Interviewer: The target is ribonuclease HII from the Asgard group.

Target sequence: MTGLHGTAGIDEAGRGPMIGPMVICGVLIDSAKLPELVEIGAKDSKTLSHSQRLKLKEKIMLVISKMEIRYVSAADIDRLRKRTTLNEIEVAEFVSIARALKPQEIYLDAADVKADRFGEKIGNLSGLASKGAKIVSEHKADSKYPIVSAASIIAKVERDRAISEYHKKYGDFGSGYPSDPKTVDFVTNLVRNNQKLPPIIRKSWESVRKILDEESAEQSTLD

Starting minibinder: MGRIRVDWGEDREAQGFWAAVYLELIRERRRARGESTEETDREDAAMLREVVDNPPEVTVTFER

Computed backbone of the complex, before any changes:
């Protein structure tokens, strides 16, 4: 008896943004209930609006047996990245969730170019591999496995909630993604006005450093 | 019906495990790059102690 039960999926939201936390979610379901996730529609999560994800999260919570969510703040990302990579941060967070869920089977949305290496690290460090758990690590696992899609939906909902709370404090800076003009403008205006960057901004991000460098060069030419 | 719990870094066993995993990954990377020294090992441990002692990490748990 391994003490392992059920089927788990893990995914993250907010890996790429320059503002806000990375949110990692794992969910556990009794394997017999996997068809109920399919019926809910979790497998089609990528194109959903925030409102649609909220409704799906409510339904997902009715059928899963356990959920673990970890938030890695922008400040923690910056501190940890001085010594390791974002991929290794994801490994560590996936390990913590996998250990807490104790599944017989686990499906991982791989953050590493080498999906097999990602899964092997998590299986070894969580202790699941030595206990005989089935570990599946794939790119785009949220498109293939309803349990991973469920984790993805919840992670996105929880990141959106965190961003919404930050909007109350800092104003509408948009999505936090470097592709979002509202987000770029927010950071640029802080830098132009010589304001300290708040802790929600990932100062180690290339997109943030580019803004800092461009505004520094602009300031030099004005002197 | 299930129960939601929010942990603001107060579960010391979980914190210890978390810190050990991060430290192992950091040291593995340094060894692979040939950058391990006693000084960097001390600096990594000190940084992780600071994060553990001042836990910004949040865990939300639901269990039916």
């Amino acid at each position: 008896m391994t003490g392992l039960h059920g089927t788990a999926g893990i995914d993250e939201a907010g890996r790429g943004p320059m503002i806000g936390p990375m949110v990692i979610c794992g969910v556990l379901i009794d394997s017999a209930k996997l068809p109920e996730l399919v019926e809910i529609g979790a497998k089609d999560s990528k194109t959903l609006s925030h409102s649609q994800r909220l409704k799906l999260k409510e339904k997902i919570m009715l059928v899963i047996s356990k959920m673990e969510i970890r938030y890695v703040s922008a400040a923690d990302i910056d501190r940890l990245r001085k010594r390791t990579t974002l991929n290794e941060i994801e490994v560590a967070e996936f390990v913590s969730i996998a250990r807490a869920l104790k599944p017989q089977e686990i499906y991982l949305d791989a953050a590493d170019v080498k999906a097999d290496r990602f899964g092997e690290k998590i299986g070894n460090l969580s202790g699941l591999a030595s206990k005989g758990a089935k570990i599946v690590s794939e790119h785009k696992a949220d498109s293939k496995y309803p349990i991973v899609s469920a984790a993805s939906i919840i992670a996105k909902v929880e990141r959106d909630r965190a961003i919404s709370e930050y909007h109350k404090k800092y104003g509408d800076f948009g999505s936090g993604y470097p592709s979002d003009p509202k987000t770029v403008d927010f950071v640029t205006n802080l830098v132009r006005n010589n304001q300290k960057l708040p802790p929600i901004i990932r100062k180690s991000w290339e997109s943030v450093r580019k803004i800092l460098d461009e505004e520094s060069a602009e300031q030099s030419t004005l002197d | 019906m299930g129960r939601i719990r929010v942990d603001w870094g107060e579960d010391r066993e979980a914190q210890g495990f978390w810190a050990a995993v991060y430290l192992e990954l950091i040291r593995e990377r340094r060894r692979a790059r040939g950058e391990s020294t006693e000084e960097t090992d001390r600096e990594d441990a000190a940084m992780l102690r600071e994060v553990v002692d001042n836990p910004p990490e949040v865990t939300v748990t639901f269990e039916r």

All structures and binding changes discussed here are computed predictions, not laboratory measurements.

The first step is p.Glu13Met, in the binder's first helix, where the glutamate only grazes target Arg99. Does it improve the binder?

Designer: It appears not; predicted binding worsens. Met13 finds no lasting contact, and the swap probably costs a loose attraction to the arginine. The starting design remains our reference, the best so far, on which each step builds.

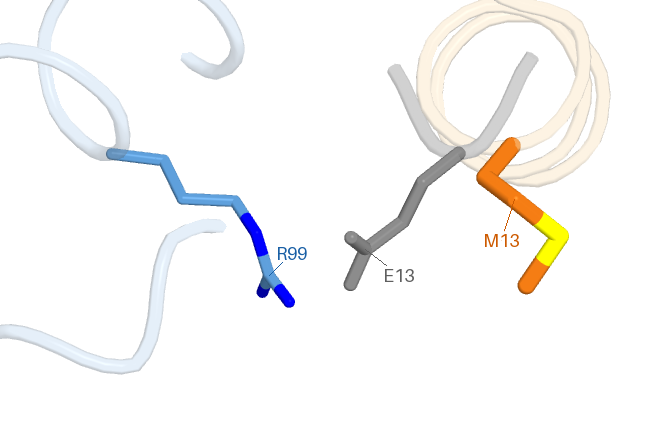
The p.Glu13Met swap, with the old side chain gray, the new one orange and target Arg99 blue. In every panel, a dashed line is a polar contact in that particular model; the description keeps to bonds found in a majority of the models.

Interviewer: Next is p.Glu57Arg/p.Arg64Phe. Loop residue Glu57 forms a salt bridge with target Arg70, near the target's Asp76 and Glu93. Terminal Arg64 hydrogen-bonds to the target backbone at Met61, Leu62, Ile64 and Ser65. Is this version better than the reference?

Designer: No, it's predicted to be poorer. Arg57 pairs with target Asp76 but faces the like-charged Arg70. Of those hydrogen bonds, Phe64 keeps only the one to Ser65, and binder Val58 loses its backbone bond to target Tyr71. Either swap could be responsible.

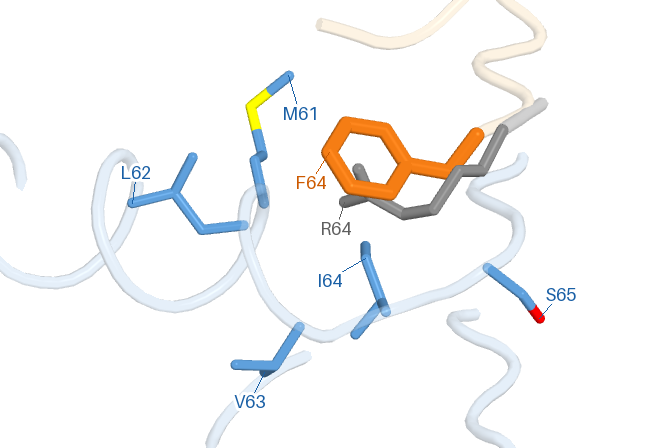
The p.Arg64Phe swap beside target residues Met61 through Ser65.

Interviewer: In p.Arg29Ser/p.Glu43Trp, the first-helix arginine rests on target Thr85, and the second-helix glutamate brushes target Arg83. Would you expect the hold to loosen?

Designer: Yes, the modelled hold loosens. Trp43 lies against Arg83, but Ser29 has no steady partner. Serine may be too short to reach the target loop, though the tryptophan could carry its own cost.

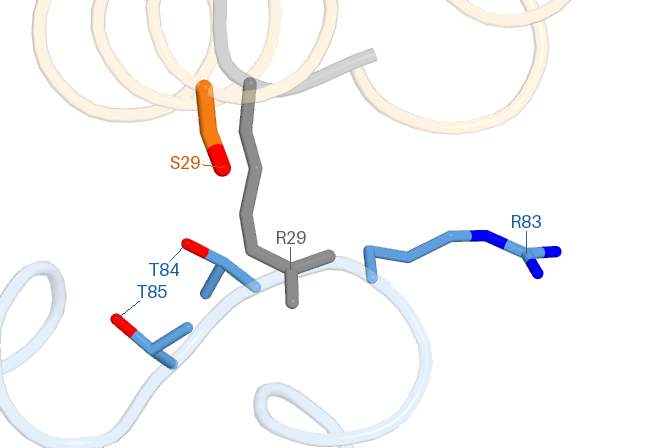
The p.Arg29Ser swap with target Arg83, Thr84 and Thr85.

Interviewer: Is the binder improved by p.Leu25Arg/p.Glu28Asp? In the first helix, Leu25 nestles against target Glu88, Val91, Ala92 and Leu125, while Glu28 just reaches target Lys121.

Designer: It appears not; predicted binding is far worse, and the binder cannot be placed reliably. I suspect a charged side chain suits that largely nonpolar patch poorly, but the two swaps aren't separated here.

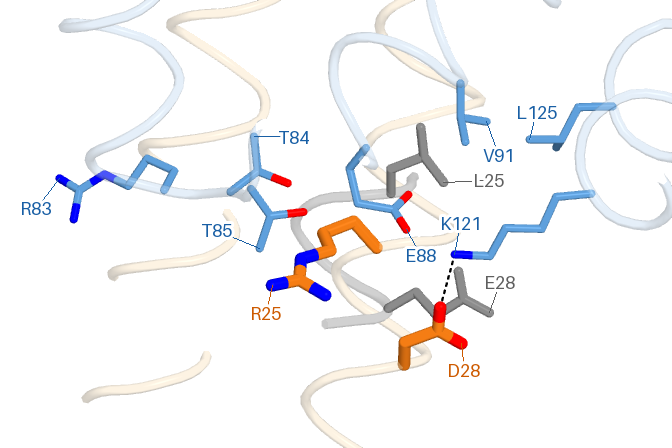
The p.Leu25Arg/p.Glu28Asp swaps with target residues including Glu88, Val91, Lys121 and Leu125.

Interviewer: Take p.Leu25Glu alone, replacing the same leucine on that patch. Is that a better binder?

Designer: No, it's computed to be much poorer, with no trustworthy docked arrangement. This isolates position 25. Glutamate probably sacrifices hydrophobic packing while bringing a negative charge near target Glu88.

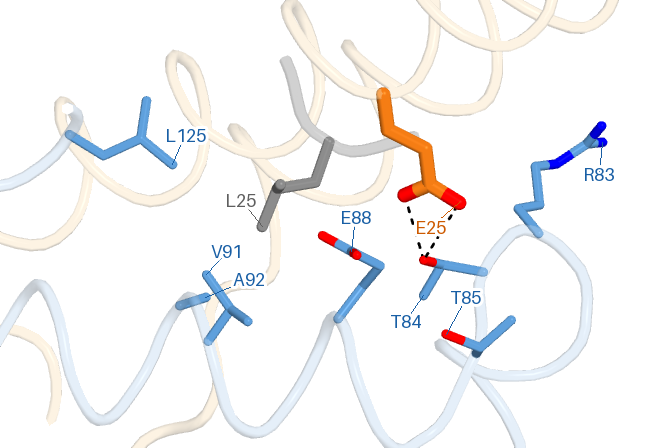
The p.Leu25Glu swap with target residues including Glu88, Val91, Ala92 and Leu125.

Interviewer: Would p.Trp18Glu/p.Arg29Glu loosen the hold? Both are in the first helix, where Trp18 hydrogen-bonds to target Glu93 and Arg29 leans on target Thr85.

Designer: Yes, it loosens in the prediction. Glu18 gains a salt bridge to target Arg70 but sits near the negative Glu93, and Glu29 makes no stable contact. The new bridge may not repay the repulsion and lost contacts.

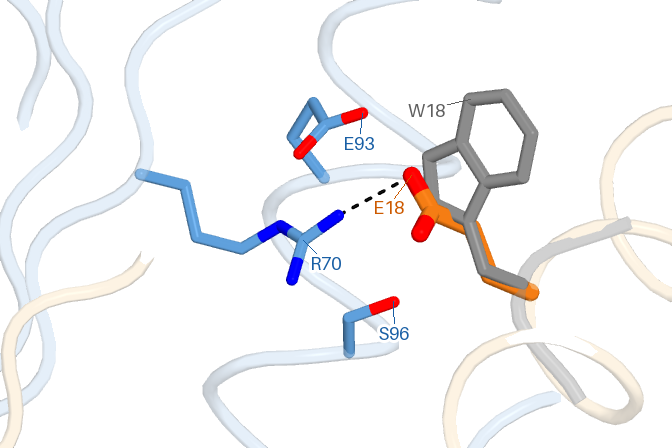
The p.Trp18Glu swap with target Arg70, Glu93 and Ser96.

Interviewer: Binder Pro56, in the loop after the second helix, sits against target Asp76. Does p.Pro56Gln improve things?

Designer: It appears not; predicted binding drops sharply. The placement is too uncertain to read contacts from. Proline restricts the backbone, so it may hold this loop in a shape that fits the target.

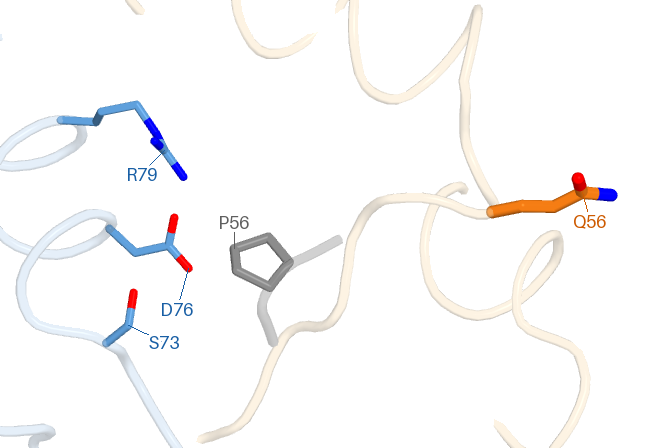
The p.Pro56Gln variant laid onto the reference pose, with target Ser73, Asp76 and Arg79.

Interviewer: Now p.Leu25Gly/p.Glu28Asp, changing the leucine on the nonpolar patch and the glutamate skimming target Lys121. Does it beat the reference?

Designer: No, it's expected to bind more weakly, and no dependable pose emerges. Glycine has no side chain to fill the leucine's space, which plausibly matters, although Asp28 may contribute.

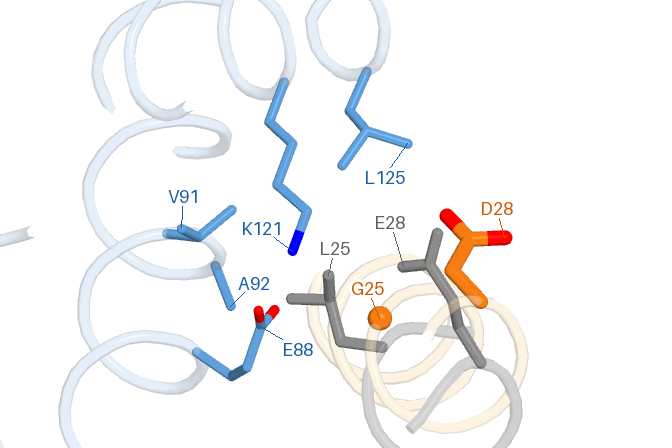
The p.Leu25Gly/p.Glu28Asp swaps with target Glu88, Val91, Ala92, Lys121 and Leu125.

Interviewer: With p.Leu25Tyr/p.Arg29Tyr, aromatic rings replace that leucine and the arginine touching target Thr85. Would you expect a looser hold?

Designer: Yes, the computed hold is far looser, without a credible placement. Tyrosine may be too bulky where leucine fits, but I can't divide the effect between the swaps.

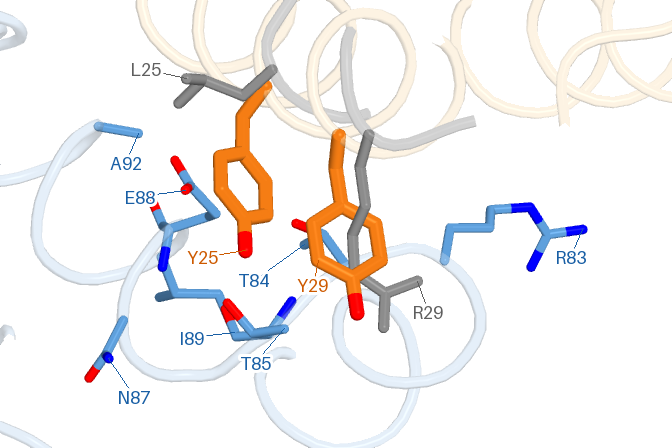
The p.Leu25Tyr/p.Arg29Tyr variant laid onto the reference pose, with target residues including Thr85, Glu88 and Ala92.

Interviewer: Is p.Arg64Gln an improvement? That terminal arginine bonds to the target backbone and lies against target Leu62 and Ser65.

Designer: It appears not; predicted binding hardly changes. Gln64 loses the packing on Leu62 but preserves the hydrogen bonds, suggesting that donating them matters more than positive charge. The reference keeps its arginine.

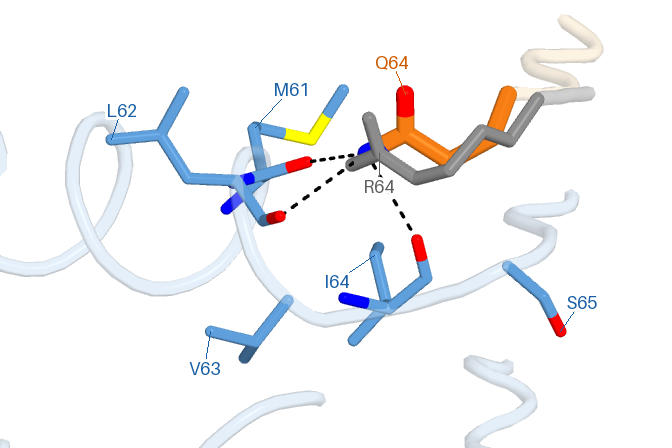
The p.Arg64Gln swap beside target residues Met61 through Ser65.

Interviewer: Consider p.Leu25Lys/p.Phe62Asp. Leu25 covers its nonpolar patch, while Phe62, on the binder's second strand, contacts target Met61, Ile64, Lys66 and Met67, with a backbone bond to Met67. Is this version better?

Designer: No, it's predicted to be far poorer, and its position on the target is unresolved. Both swaps put charges where hydrophobic groups sit, so either could disrupt packing.

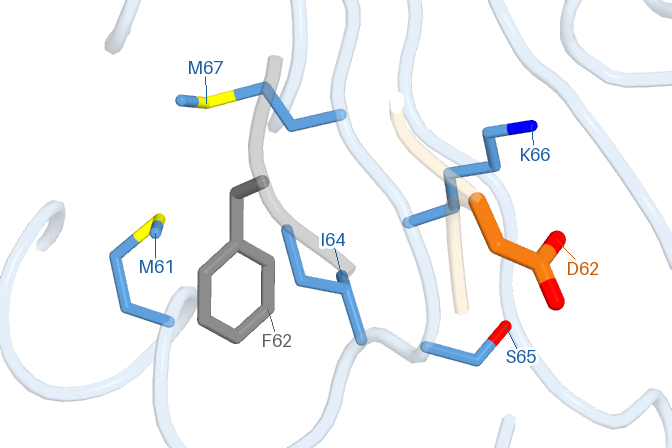
The p.Phe62Asp swap laid onto the reference pose, with target Met61 and Ile64 through Met67.

Interviewer: And p.Val21Ala/p.Phe62Arg? It changes the same phenylalanine, plus a first-helix valine touching target Ala92 and Val95. Does the grip loosen?

Designer: Yes, the modelled grip loosens greatly, leaving no reliable complex to inspect. Alanine offers less nonpolar surface and arginine is costly to bury, so both are plausible causes.

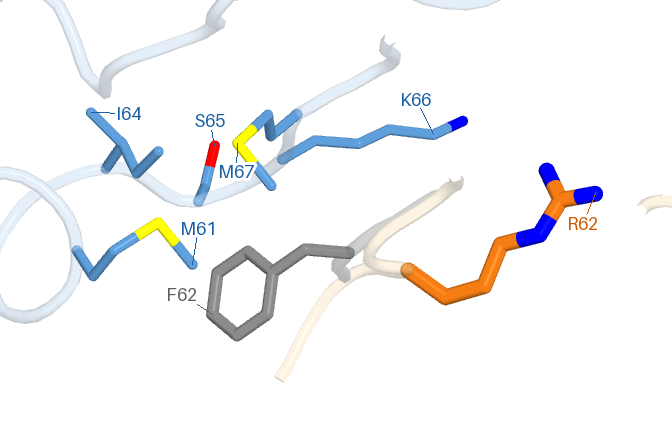
The p.Phe62Arg swap with target Met61 and Ile64 through Met67.

Interviewer: Val51, in the binder's second helix, scarcely reaches target Asp76 and Arg79. Is the binder improved by p.Val51Ile?

Designer: It appears so, by a large predicted margin. Ile51 settles against target Asp76 and Leu80, its extra carbon probably filling a gap. Elsewhere, binder Trp8 picks up target Arg70 and Ser96, binder Arg29 shifts from target Thr85 to Thr84, and binder Leu25 lets go of target Glu88 and Val91. This becomes the reference.

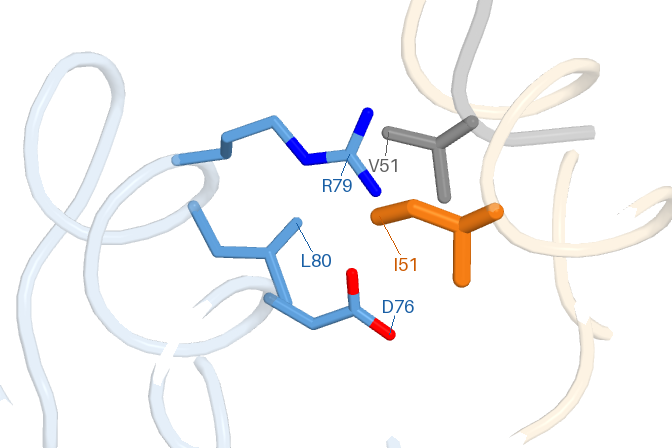
The p.Val51Ile swap with target Asp76, Arg79 and Leu80.

Interviewer: On that reference comes p.Phe17Ile/p.Leu25Met. In the first helix, Phe17 lies across target Val95, Ser96 and Arg99, and Leu25 now meets target Ala92 and Leu125. Is this the better binder?

Designer: No, it's much poorer in the prediction, with no convincing pose. Both replacements are hydrophobic, so shape seems to matter at one or both positions.

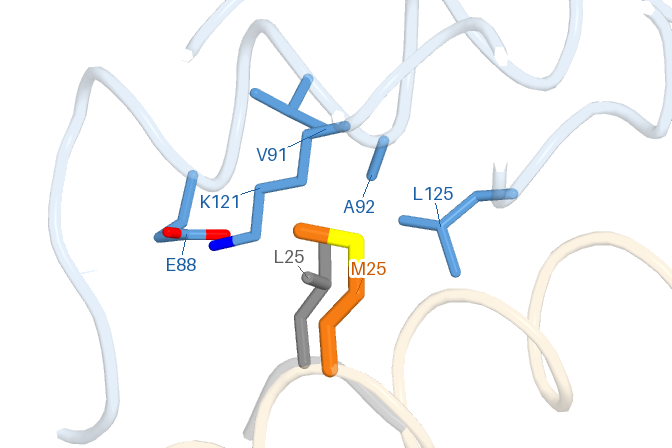
The p.Leu25Met swap with target Glu88, Val91, Ala92, Lys121 and Leu125.

Interviewer: Would p.Val58Leu loosen the hold? This loop valine, just before the binder's second strand, rests against target Tyr71.

Designer: Yes, the predicted hold weakens. Leu58 still touches Tyr71, so the contacts don't explain the loss. The swap is left behind.

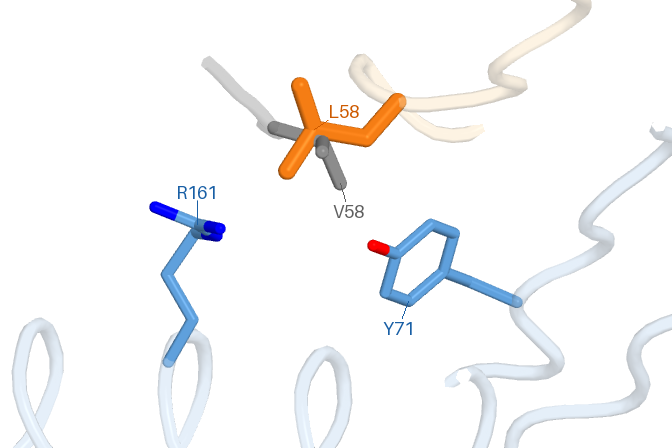
The p.Val58Leu swap with target Tyr71 and Arg161.

Interviewer: Does p.Gly16Asp/p.Val58Pro improve the binder? Gly16, in the first helix, has no steady target contact, and Val58 has that contact with Tyr71.

Designer: It appears so; predicted binding improves, and both swaps join the reference. Asp16 has no steady partner either, and Pro58 only brushes target Ile69 and Tyr71. Nearby, binder Pro56 gains packing against target Ser73 and Asp76. Binder Ile51 trades target Leu80 for Arg79, and binder Trp8 loses its new contacts. Proline may set the loop's shape, but neither swap can be credited alone.

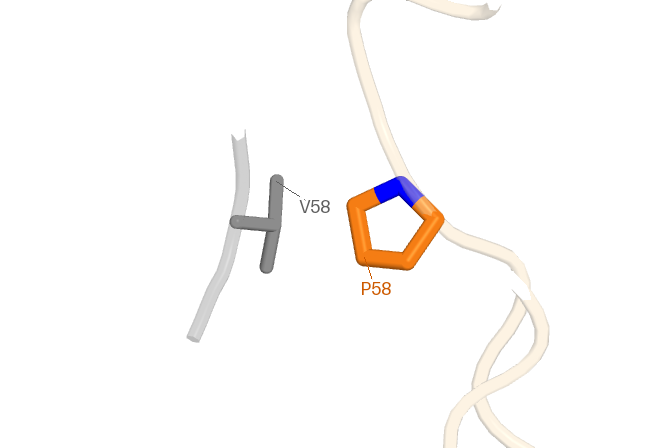
The p.Val58Pro swap, with the old binder laid onto the new pose and no target residue close enough to draw.

Interviewer: Which design ranks best overall?

Designer: The one carrying p.Gly16Asp/p.Val51Ile/p.Val58Pro. It is predicted to bind far better than the start, with a confidently modelled interface.

Its sequence: MGRIRVDWGEDREAQDFWAAVYLELIRERRRARGESTEETDREDAAMLREIVDNPPEPTVTFER

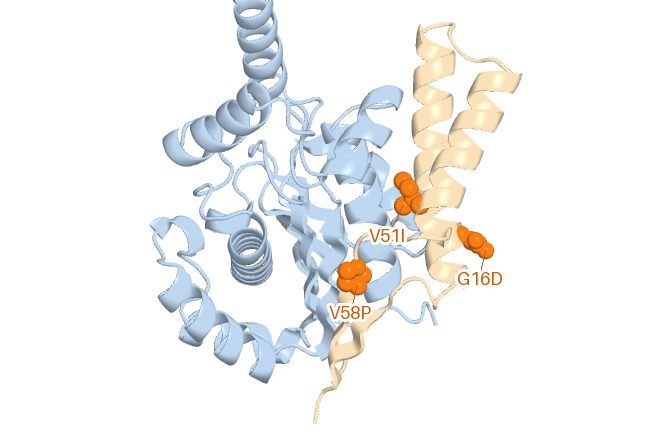
The whole final complex, with the target pale blue, the binder pale orange and the side chains that differ from the start as orange spheres.

Interviewer: What does this target want from a binder?

Designer: The predictions favor a closely fitted hydrophobic face on the first helix, with binder Phe17, Val21 and Leu25 covering target Ala92, Val95 and Leu125. Beside them, binder Trp18 and Tyr22 supply aromatic side chains that hydrogen-bond to target Glu93.

On the second helix, they favor isoleucine over valine at position 51, the clearest single gain. Around it, the binder's acidic Asp44 and Glu50 pair with target Arg83 and Arg79, respectively.

The binder's loop does best with Pro56 and accommodates Pro58, at least alongside Asp16. The following strand pairs with the target backbone at Met67 and Ile69, with binder Phe62 providing nonpolar packing. At binder position 64, a hydrogen-bond donor such as arginine or glutamine serves.

The predictions argue against a charge at binder position 25, glutamine at 56, methionine at 13 and leucine at 58. Less directly, because the evidence comes from paired swaps, they discourage charges at 18 or 62, reshaping the first helix's hydrophobic side chains, and giving up Arg29.